Biochemist: The target is an archaeal DUF211 domain-containing protein: MWIRSRKRLSSNVPIGKAPRSRHPVSDIKRIVLDVLKPHKPSLVDMSLRLSGLKGVDGVNLTLHEVDQETESVKVTIEGTSINYPSVEETLREMGAVIHSVDLVSTGKRLVEDVRTPQDHR

The starting minibinder is: SRRRKRIYREYFRDLNKLYDETEAEYDYLYDKDKAKYEERGPAAREELIAKLEKDLRKLDLEYLEEEEKLLEELERKLAQ

Computed backbone of the complex, before any changes:
Amino acid sequence: MWIRSRKRLSSNVPIGKAPRSRHPVSDIKRIVLDVLKPHKPSLVDMSLRLSGLKGVDGVNLTLHEVDQETESVKVTIEGTSINYPSVEETLREMGAVIHSVDLVSTGKRLVEDVRTPQDHR
Amino acid sequence: SRRRKRIYREYFRDLNKLYDETEAEYDYLYDKDKAKYEERGPAAREELIAKLEKDLRKLDLEYLEEEEKLLEELERKLAQ
Repeated sequence: MWIRSRKRLSSNVPIGKAPRSRHPVSDIKRIVLDVLKPHKPSLVDMSLRLSGLKGVDGVNLTLHEVDQETESVKVTIEGTSINYPSVEETLREMGAVIHSVDLVSTGKRLVEDVRTPQDHR
Repeated sequence: SRRRKRIYREYFRDLNKLYDETEAEYDYLYDKDKAKYEERGPAAREELIAKLEKDLRKLDLEYLEEEEKLLEELERKLAQ
């Protein structure tokens, strides 16, 4: 469905699409997003598109809430050099919005979150 | 908040409607192309492909324009 339309948009839209692509940020190893999406495309379709991005090693999408018009999804992405503008653009092309960036890990390797008395997950 | 949730819900309602309407127009354009090919046959194939690609490109641009309007409205409401 949108895969067909998205593919045609990529091939038929002038190359002069707004040059908002930023210099890649090579040090992002993990990012966790709170995402709101329409019911289509599916969670599976979104997962596959995100996992295909350069610099991404894997993704996990967990459905948190489903309303009449929206789905709330926790998106966890891990990779060697995640390009956040590419992730943001891919989600936007699927009709999603990023409600918040809940976690970002950068640098040569992942640094574990240190639990404190203030943590309440 | 309830206000922000309502603003997002209204945005996705409108986006879903735009998507469904655009999908229907895609289907119409493909059906029209198929009918023209059945009528005119293989000799018209190159012309029909060019016409379809032009129409699809126009529809893509119209969708993007309308989507941008919805996004701008969302951002404006959230900023209030």

Structural biologist: All structures and binding effects here are computed predictions, not laboratory measurements.

Biochemist: What does E67L do in the binder's second helix?

Structural biologist: It is expected to enhance affinity greatly, and the variant becomes the current lead. With Glu67, the binder has no reliable placement on the target. Leu67 rests against the target's Glu93 and Gly95. Leucine probably helps by supplying a nonpolar surface while removing a negative charge that would repel Glu93.

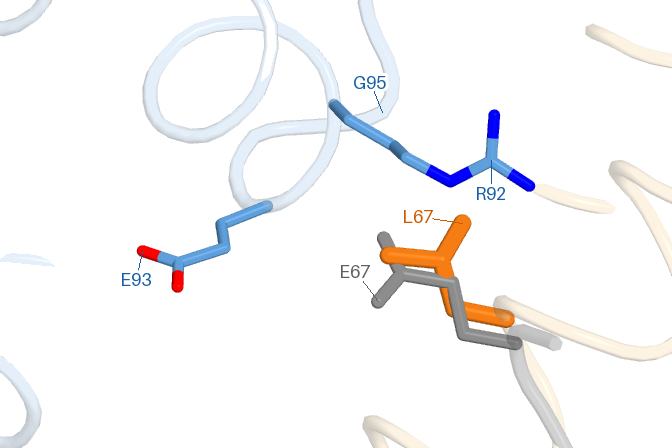
E67L beside target Arg92, Glu93 and Gly95, with the old side chain gray, the new one orange and target residues blue. These views use one predicted model apiece and draw its polar contacts as dashes; the text goes by what most predictions agree on, which may be fewer bonds.

Biochemist: What about L61K, on the same helix?

Structural biologist: Predicted affinity is about the same, so Leu61 stays. Neither leucine nor lysine keeps a consistent contact with the target, which may be why a charge is tolerated here.

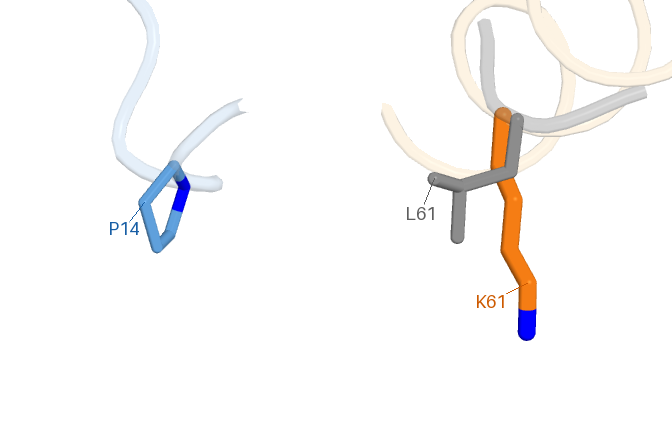
L61K, shown with target Pro14.

Biochemist: How do Y30S and L64D fare together?

Structural biologist: They are expected to reduce affinity sharply and are dropped. In the current lead, Tyr30 only grazes target Ser5 and Arg8, and Leu64 has no regular partner, yet the variant cannot be docked with confidence. Those contacts don't explain the loss. Serine and aspartate may weaken the helices, but neither mutation can be singled out.

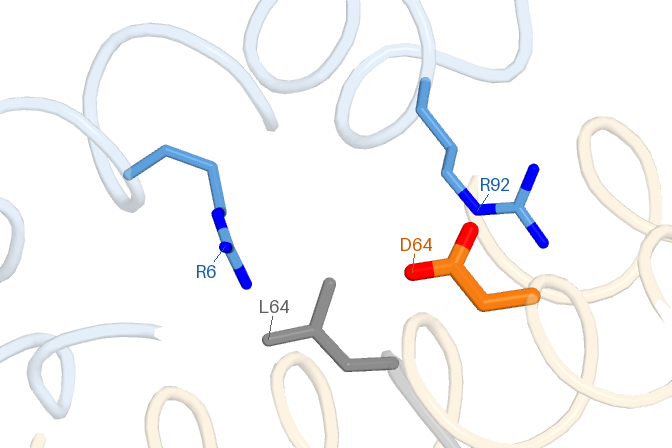
L64D laid onto the earlier design's pose, with target Arg6 and Arg92.

Biochemist: And Y26A with D60Y?

Structural biologist: Little change in affinity is expected, and neither is kept. The binder's Tyr26 lies against target Trp2 and Ser5, while the smaller alanine retains only Trp2. At binder position 60, aspartate's contact with target Leu9 gives way to tyrosine's with Trp2 and Ile3. The effects could offset each other, or both could be small.

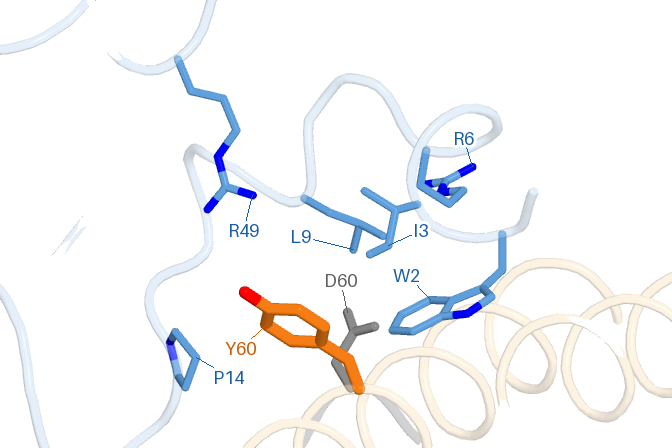
D60Y with nearby target residues, including Trp2, Ile3 and Leu9.

Biochemist: The next step pairs D60E with E75R. What happens?

Structural biologist: This pair is expected to reduce affinity, so the current lead stands. The binder's Glu75 forms a salt bridge with target Arg92, whereas Arg75 finds no lasting partner and carries the same charge as Arg92. Binder position 60 also trades its contact with target Leu9 for a faint one with Trp2. The lost bridge is a plausible cause, though either mutation could contribute.

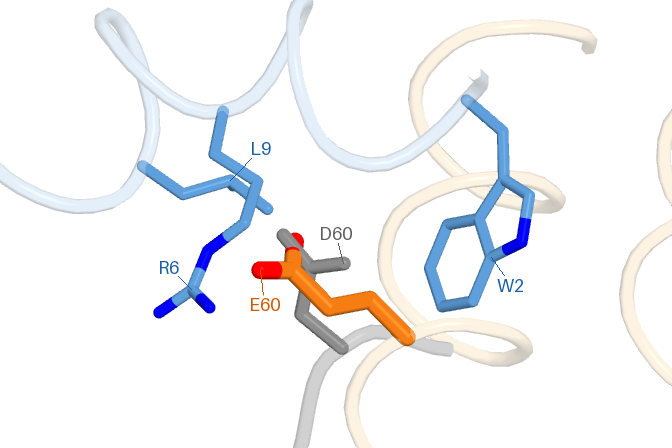
D60E with target Trp2, Arg6 and Leu9.

Biochemist: What does Y26D do alone?

Structural biologist: It is expected to leave affinity essentially unchanged and isn't adopted. Like alanine, aspartate keeps the contact with target Trp2 and loses Ser5, suggesting that the aromatic ring contributes little.

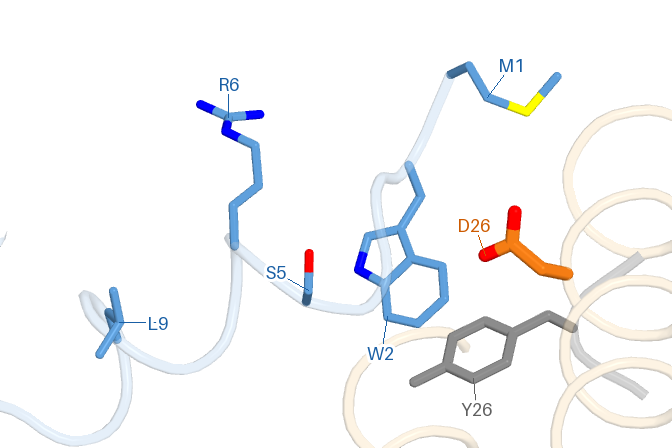
Y26D with target residues including Trp2, Ser5 and Arg6.

Biochemist: And Y8F, early in the first helix?

Structural biologist: Modelled affinity holds roughly level, so Tyr8 remains. Tyrosine touches the target's strand residues Leu36, Val97 and His99. With phenylalanine, which lacks the hydroxyl, the binder shifts and the ring meets only Leu36. The other contacts seem dispensable, or the shift makes up for them.

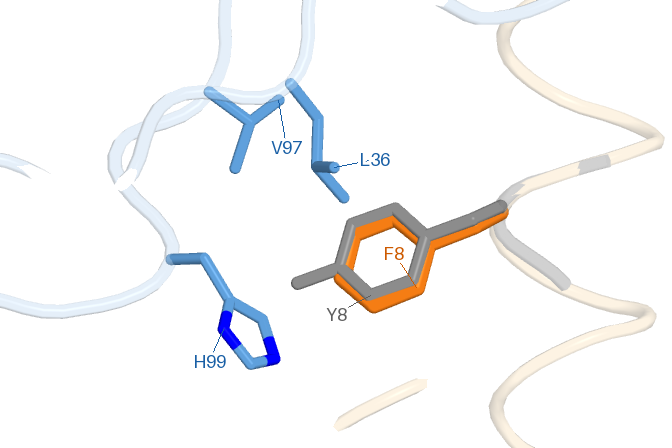
Y8F with target Leu36, Val97 and His99.

Biochemist: What comes of R13P plus L64E?

Structural biologist: A reduction in affinity is expected, and both are discarded. Binder position 13 still touches target Glu69, and position 64 has no persistent contact before or after. However, the binder moves, and its Leu67 loses target Glu93 and Gly95. Proline lacks the backbone NH that a helix uses for hydrogen bonding, so it may distort the first helix, although the new glutamate could also matter.

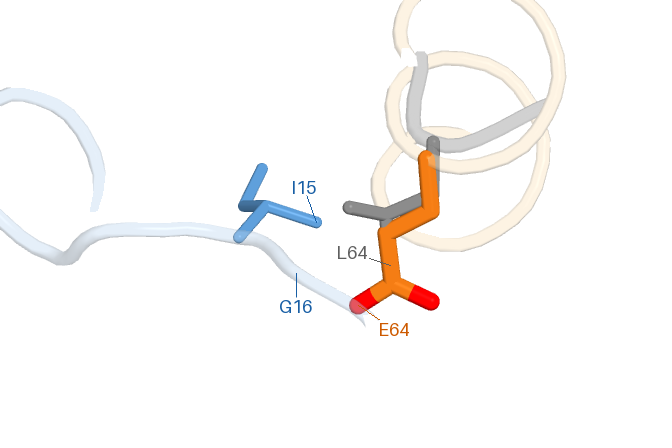
L64E with target Ile15 and Gly16, the old binder laid onto the new pose.

Biochemist: How about F12Y and L71V?

Structural biologist: They are expected to reduce affinity substantially and are set aside. The binder's Phe12 nestles among target Leu36, Lys37, Pro38, Glu69, Thr70 and Val97, while its Leu71 leans on target Arg92. The variant has no dependable docking arrangement. An added hydroxyl may fit poorly in that partly nonpolar site, and valine is shorter and less suited to helices than leucine.

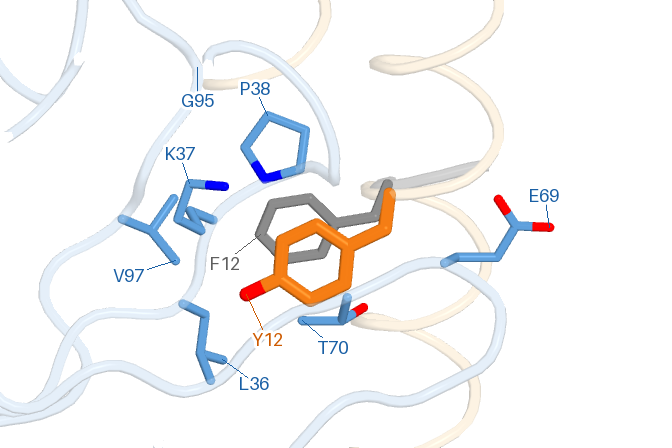
F12Y superimposed on the earlier design's pose, with target residues including Leu36, Pro38 and Val97.

Biochemist: What if F12R comes with N16T?

Structural biologist: Here too a large reduction in affinity is expected, so neither carries forward. The current lead's Asn16 hydrogen-bonds to both the backbone and side chain of target Glu69, next to the site holding binder Phe12. The variant's placement is uncertain. Arginine would bring charge among nonpolar groups, and threonine may not reach asparagine's partners.

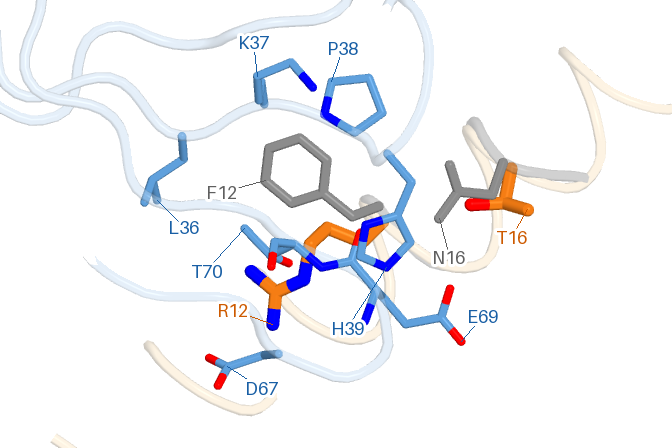
F12R and N16T laid onto the earlier design's pose, with target residues including Leu36, Pro38 and Glu69.

Biochemist: And F12W combined with L67R?

Structural biologist: That combination is expected to reduce affinity severely, leaving the current lead in place. It alters both the binder's Phe12 and the leucine lying against target Glu93 and Gly95, and no convincing complex emerges. Tryptophan may be too bulky, and arginine may replace leucine's packing poorly despite the nearby negative charge. Their effects can't be separated.

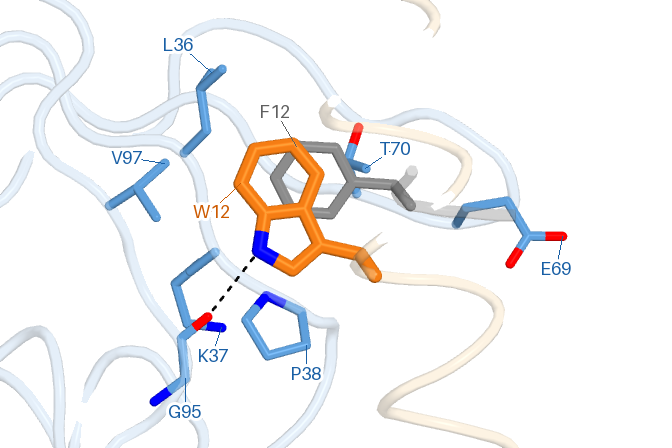
F12W with target residues including Leu36, Pro38, Thr70 and Val97.

Biochemist: What is the effect of N16K with T22I?

Structural biologist: This step is expected to enhance affinity greatly, and the variant takes over as the current lead. The local contacts don't explain why. Binder Lys16 merely brushes target Glu69, giving up asparagine's hydrogen bonds, and position 22 swaps packing against target Trp2 for a glancing contact with Ile3.

The whole binder also repositions. Its Tyr11, Leu56 and Asp60 gain contacts with target Val97, Arg4 and Met1, respectively, while its Leu67 loses target Gly95. The benefit may come from that rearrangement, or from isoleucine suiting a helix better than threonine.

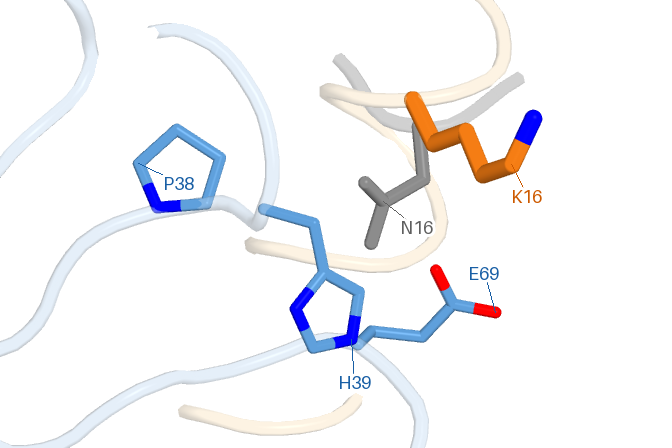
N16K with target Pro38, His39 and Glu69.

Biochemist: What about L15A with K16N, which restores the asparagine?

Structural biologist: Together they are expected to enhance affinity, and both join the current lead. Binder Asn16 replaces lysine's light touch with hydrogen bonds to the target's Glu69 side chain and the backbone of His39 and Glu69, and it also sits against Pro38. Binder Leu15 contacts target Pro38 and Gly95, whereas Ala15 hardly reaches Pro38.

As the binder shifts again, its Tyr19 moves from target Trp2 to Pro41, its Leu64 meets target Glu93, and its Leu67 regains target Gly95. Its Tyr8 and Tyr11 both leave target Val97. The smaller alanine may let asparagine settle against the target's loop, but neither mutation is tested alone.

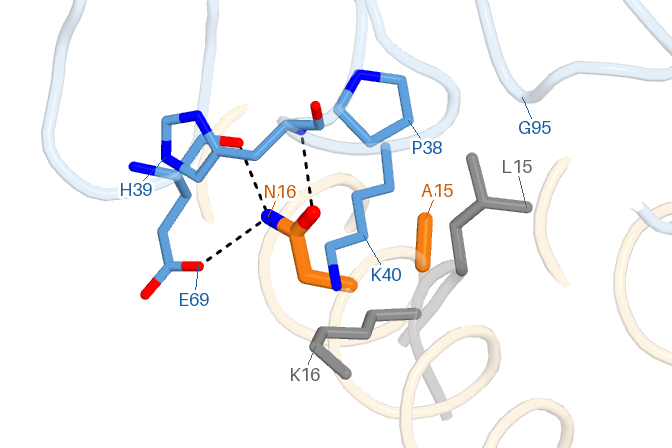
K16N and L15A with target Pro38, His39, Lys40, Glu69 and Gly95.

Biochemist: How does F12H with L71W compare?

Structural biologist: It is expected to reduce affinity and isn't retained. Binder His12 keeps phenylalanine's target neighbours except Val97, and adds hydrogen bonds to Thr70 and the Gly95 backbone. Binder Trp71 keeps target Arg92 and also reaches Val97.

Despite some new packing elsewhere, the binder loses the hydrogen bond from its Tyr11 to the target's Gly95 backbone and the salt bridge from its Glu75 to target Arg92. Those losses, or the cost of burying a more polar ring, may outweigh the additions.

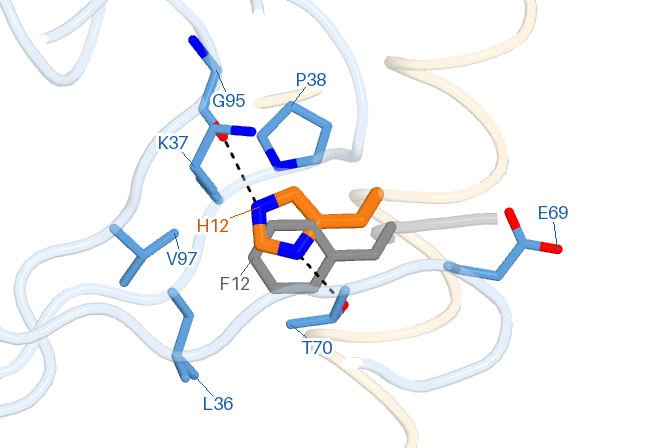
F12H with target residues including Leu36, Thr70, Gly95 and Val97.

Biochemist: What does R40Q change?

Structural biologist: No appreciable change in affinity is expected, and Arg40 stays. Neither side chain engages the target consistently, so this charge appears unimportant to the interface.

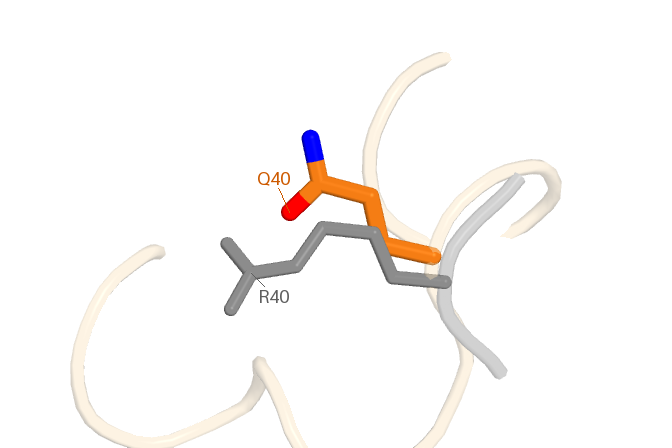
R40Q, with no target residue close enough to be drawn.

Biochemist: And Y26Q?

Structural biologist: Affinity is predicted to stay much the same, so the current lead keeps Tyr26. The tyrosine now rests on target Ile3, and glutamine lets that contact go. As with alanine and aspartate, losing the ring seems to cost little.

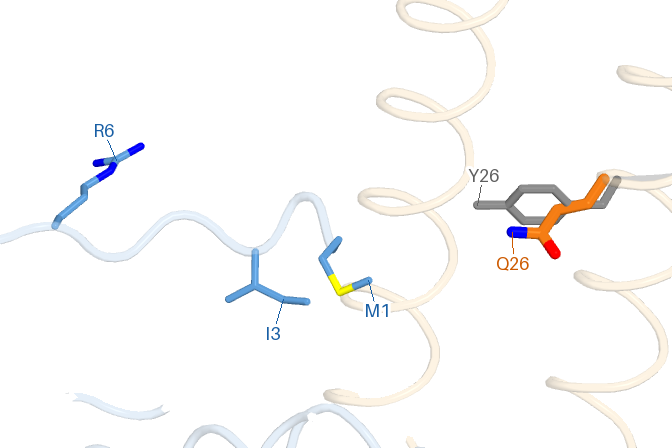
Y26Q with target Met1, Ile3 and Arg6.

Biochemist: Which design comes out best overall?

Structural biologist: The one carrying L15A, T22I and E67L. Its interface is confidently modelled, and its predicted affinity is far above that of the start. Its sequence is: SRRRKRIYREYFRDANKLYDEIEAEYDYLYDKDKAKYEERGPAAREELIAKLEKDLRKLDLEYLEELEKLLEELERKLAQ

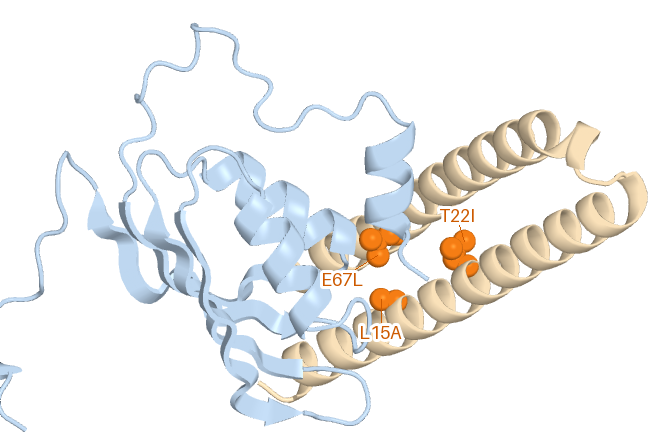
The whole final complex, with the target pale blue, the binder pale orange and side chains that differ from the start as orange spheres.

Biochemist: So what does this target want from a binder?

Structural biologist: On the binder's second helix, the predictions favor leucine over glutamate at position 67, against target Glu93 and Gly95. That is the only gain traced to a single mutation. Nearby, binder Leu64 and Leu71 cover target Glu93 and Arg92, and binder Glu68 and Glu75 form salt bridges with that arginine.

On the first helix, they favor phenylalanine at 12 for the site around target Leu36, Pro38 and Val97, and tyrosine at 11 to hydrogen-bond to the target's Gly95 backbone. Asparagine at 16 bonds to target His39 and Glu69, accompanied by a small alanine at 15 and isoleucine at 22, though lysine at 16 also appears in an improved variant. Binder Tyr19 and Glu23 extend the interface to target Lys40, through packing and a salt bridge. Positions 26, 40 and 61 tolerate the polar replacements tried, and position 8 accepts phenylalanine.

The predictions argue against replacing the binder's Phe12, reversing the charge at 75, or putting a charge at 67, an acid at 64 or proline at 13. Those cautions rest mostly on paired mutations, so the share of each remains uncertain.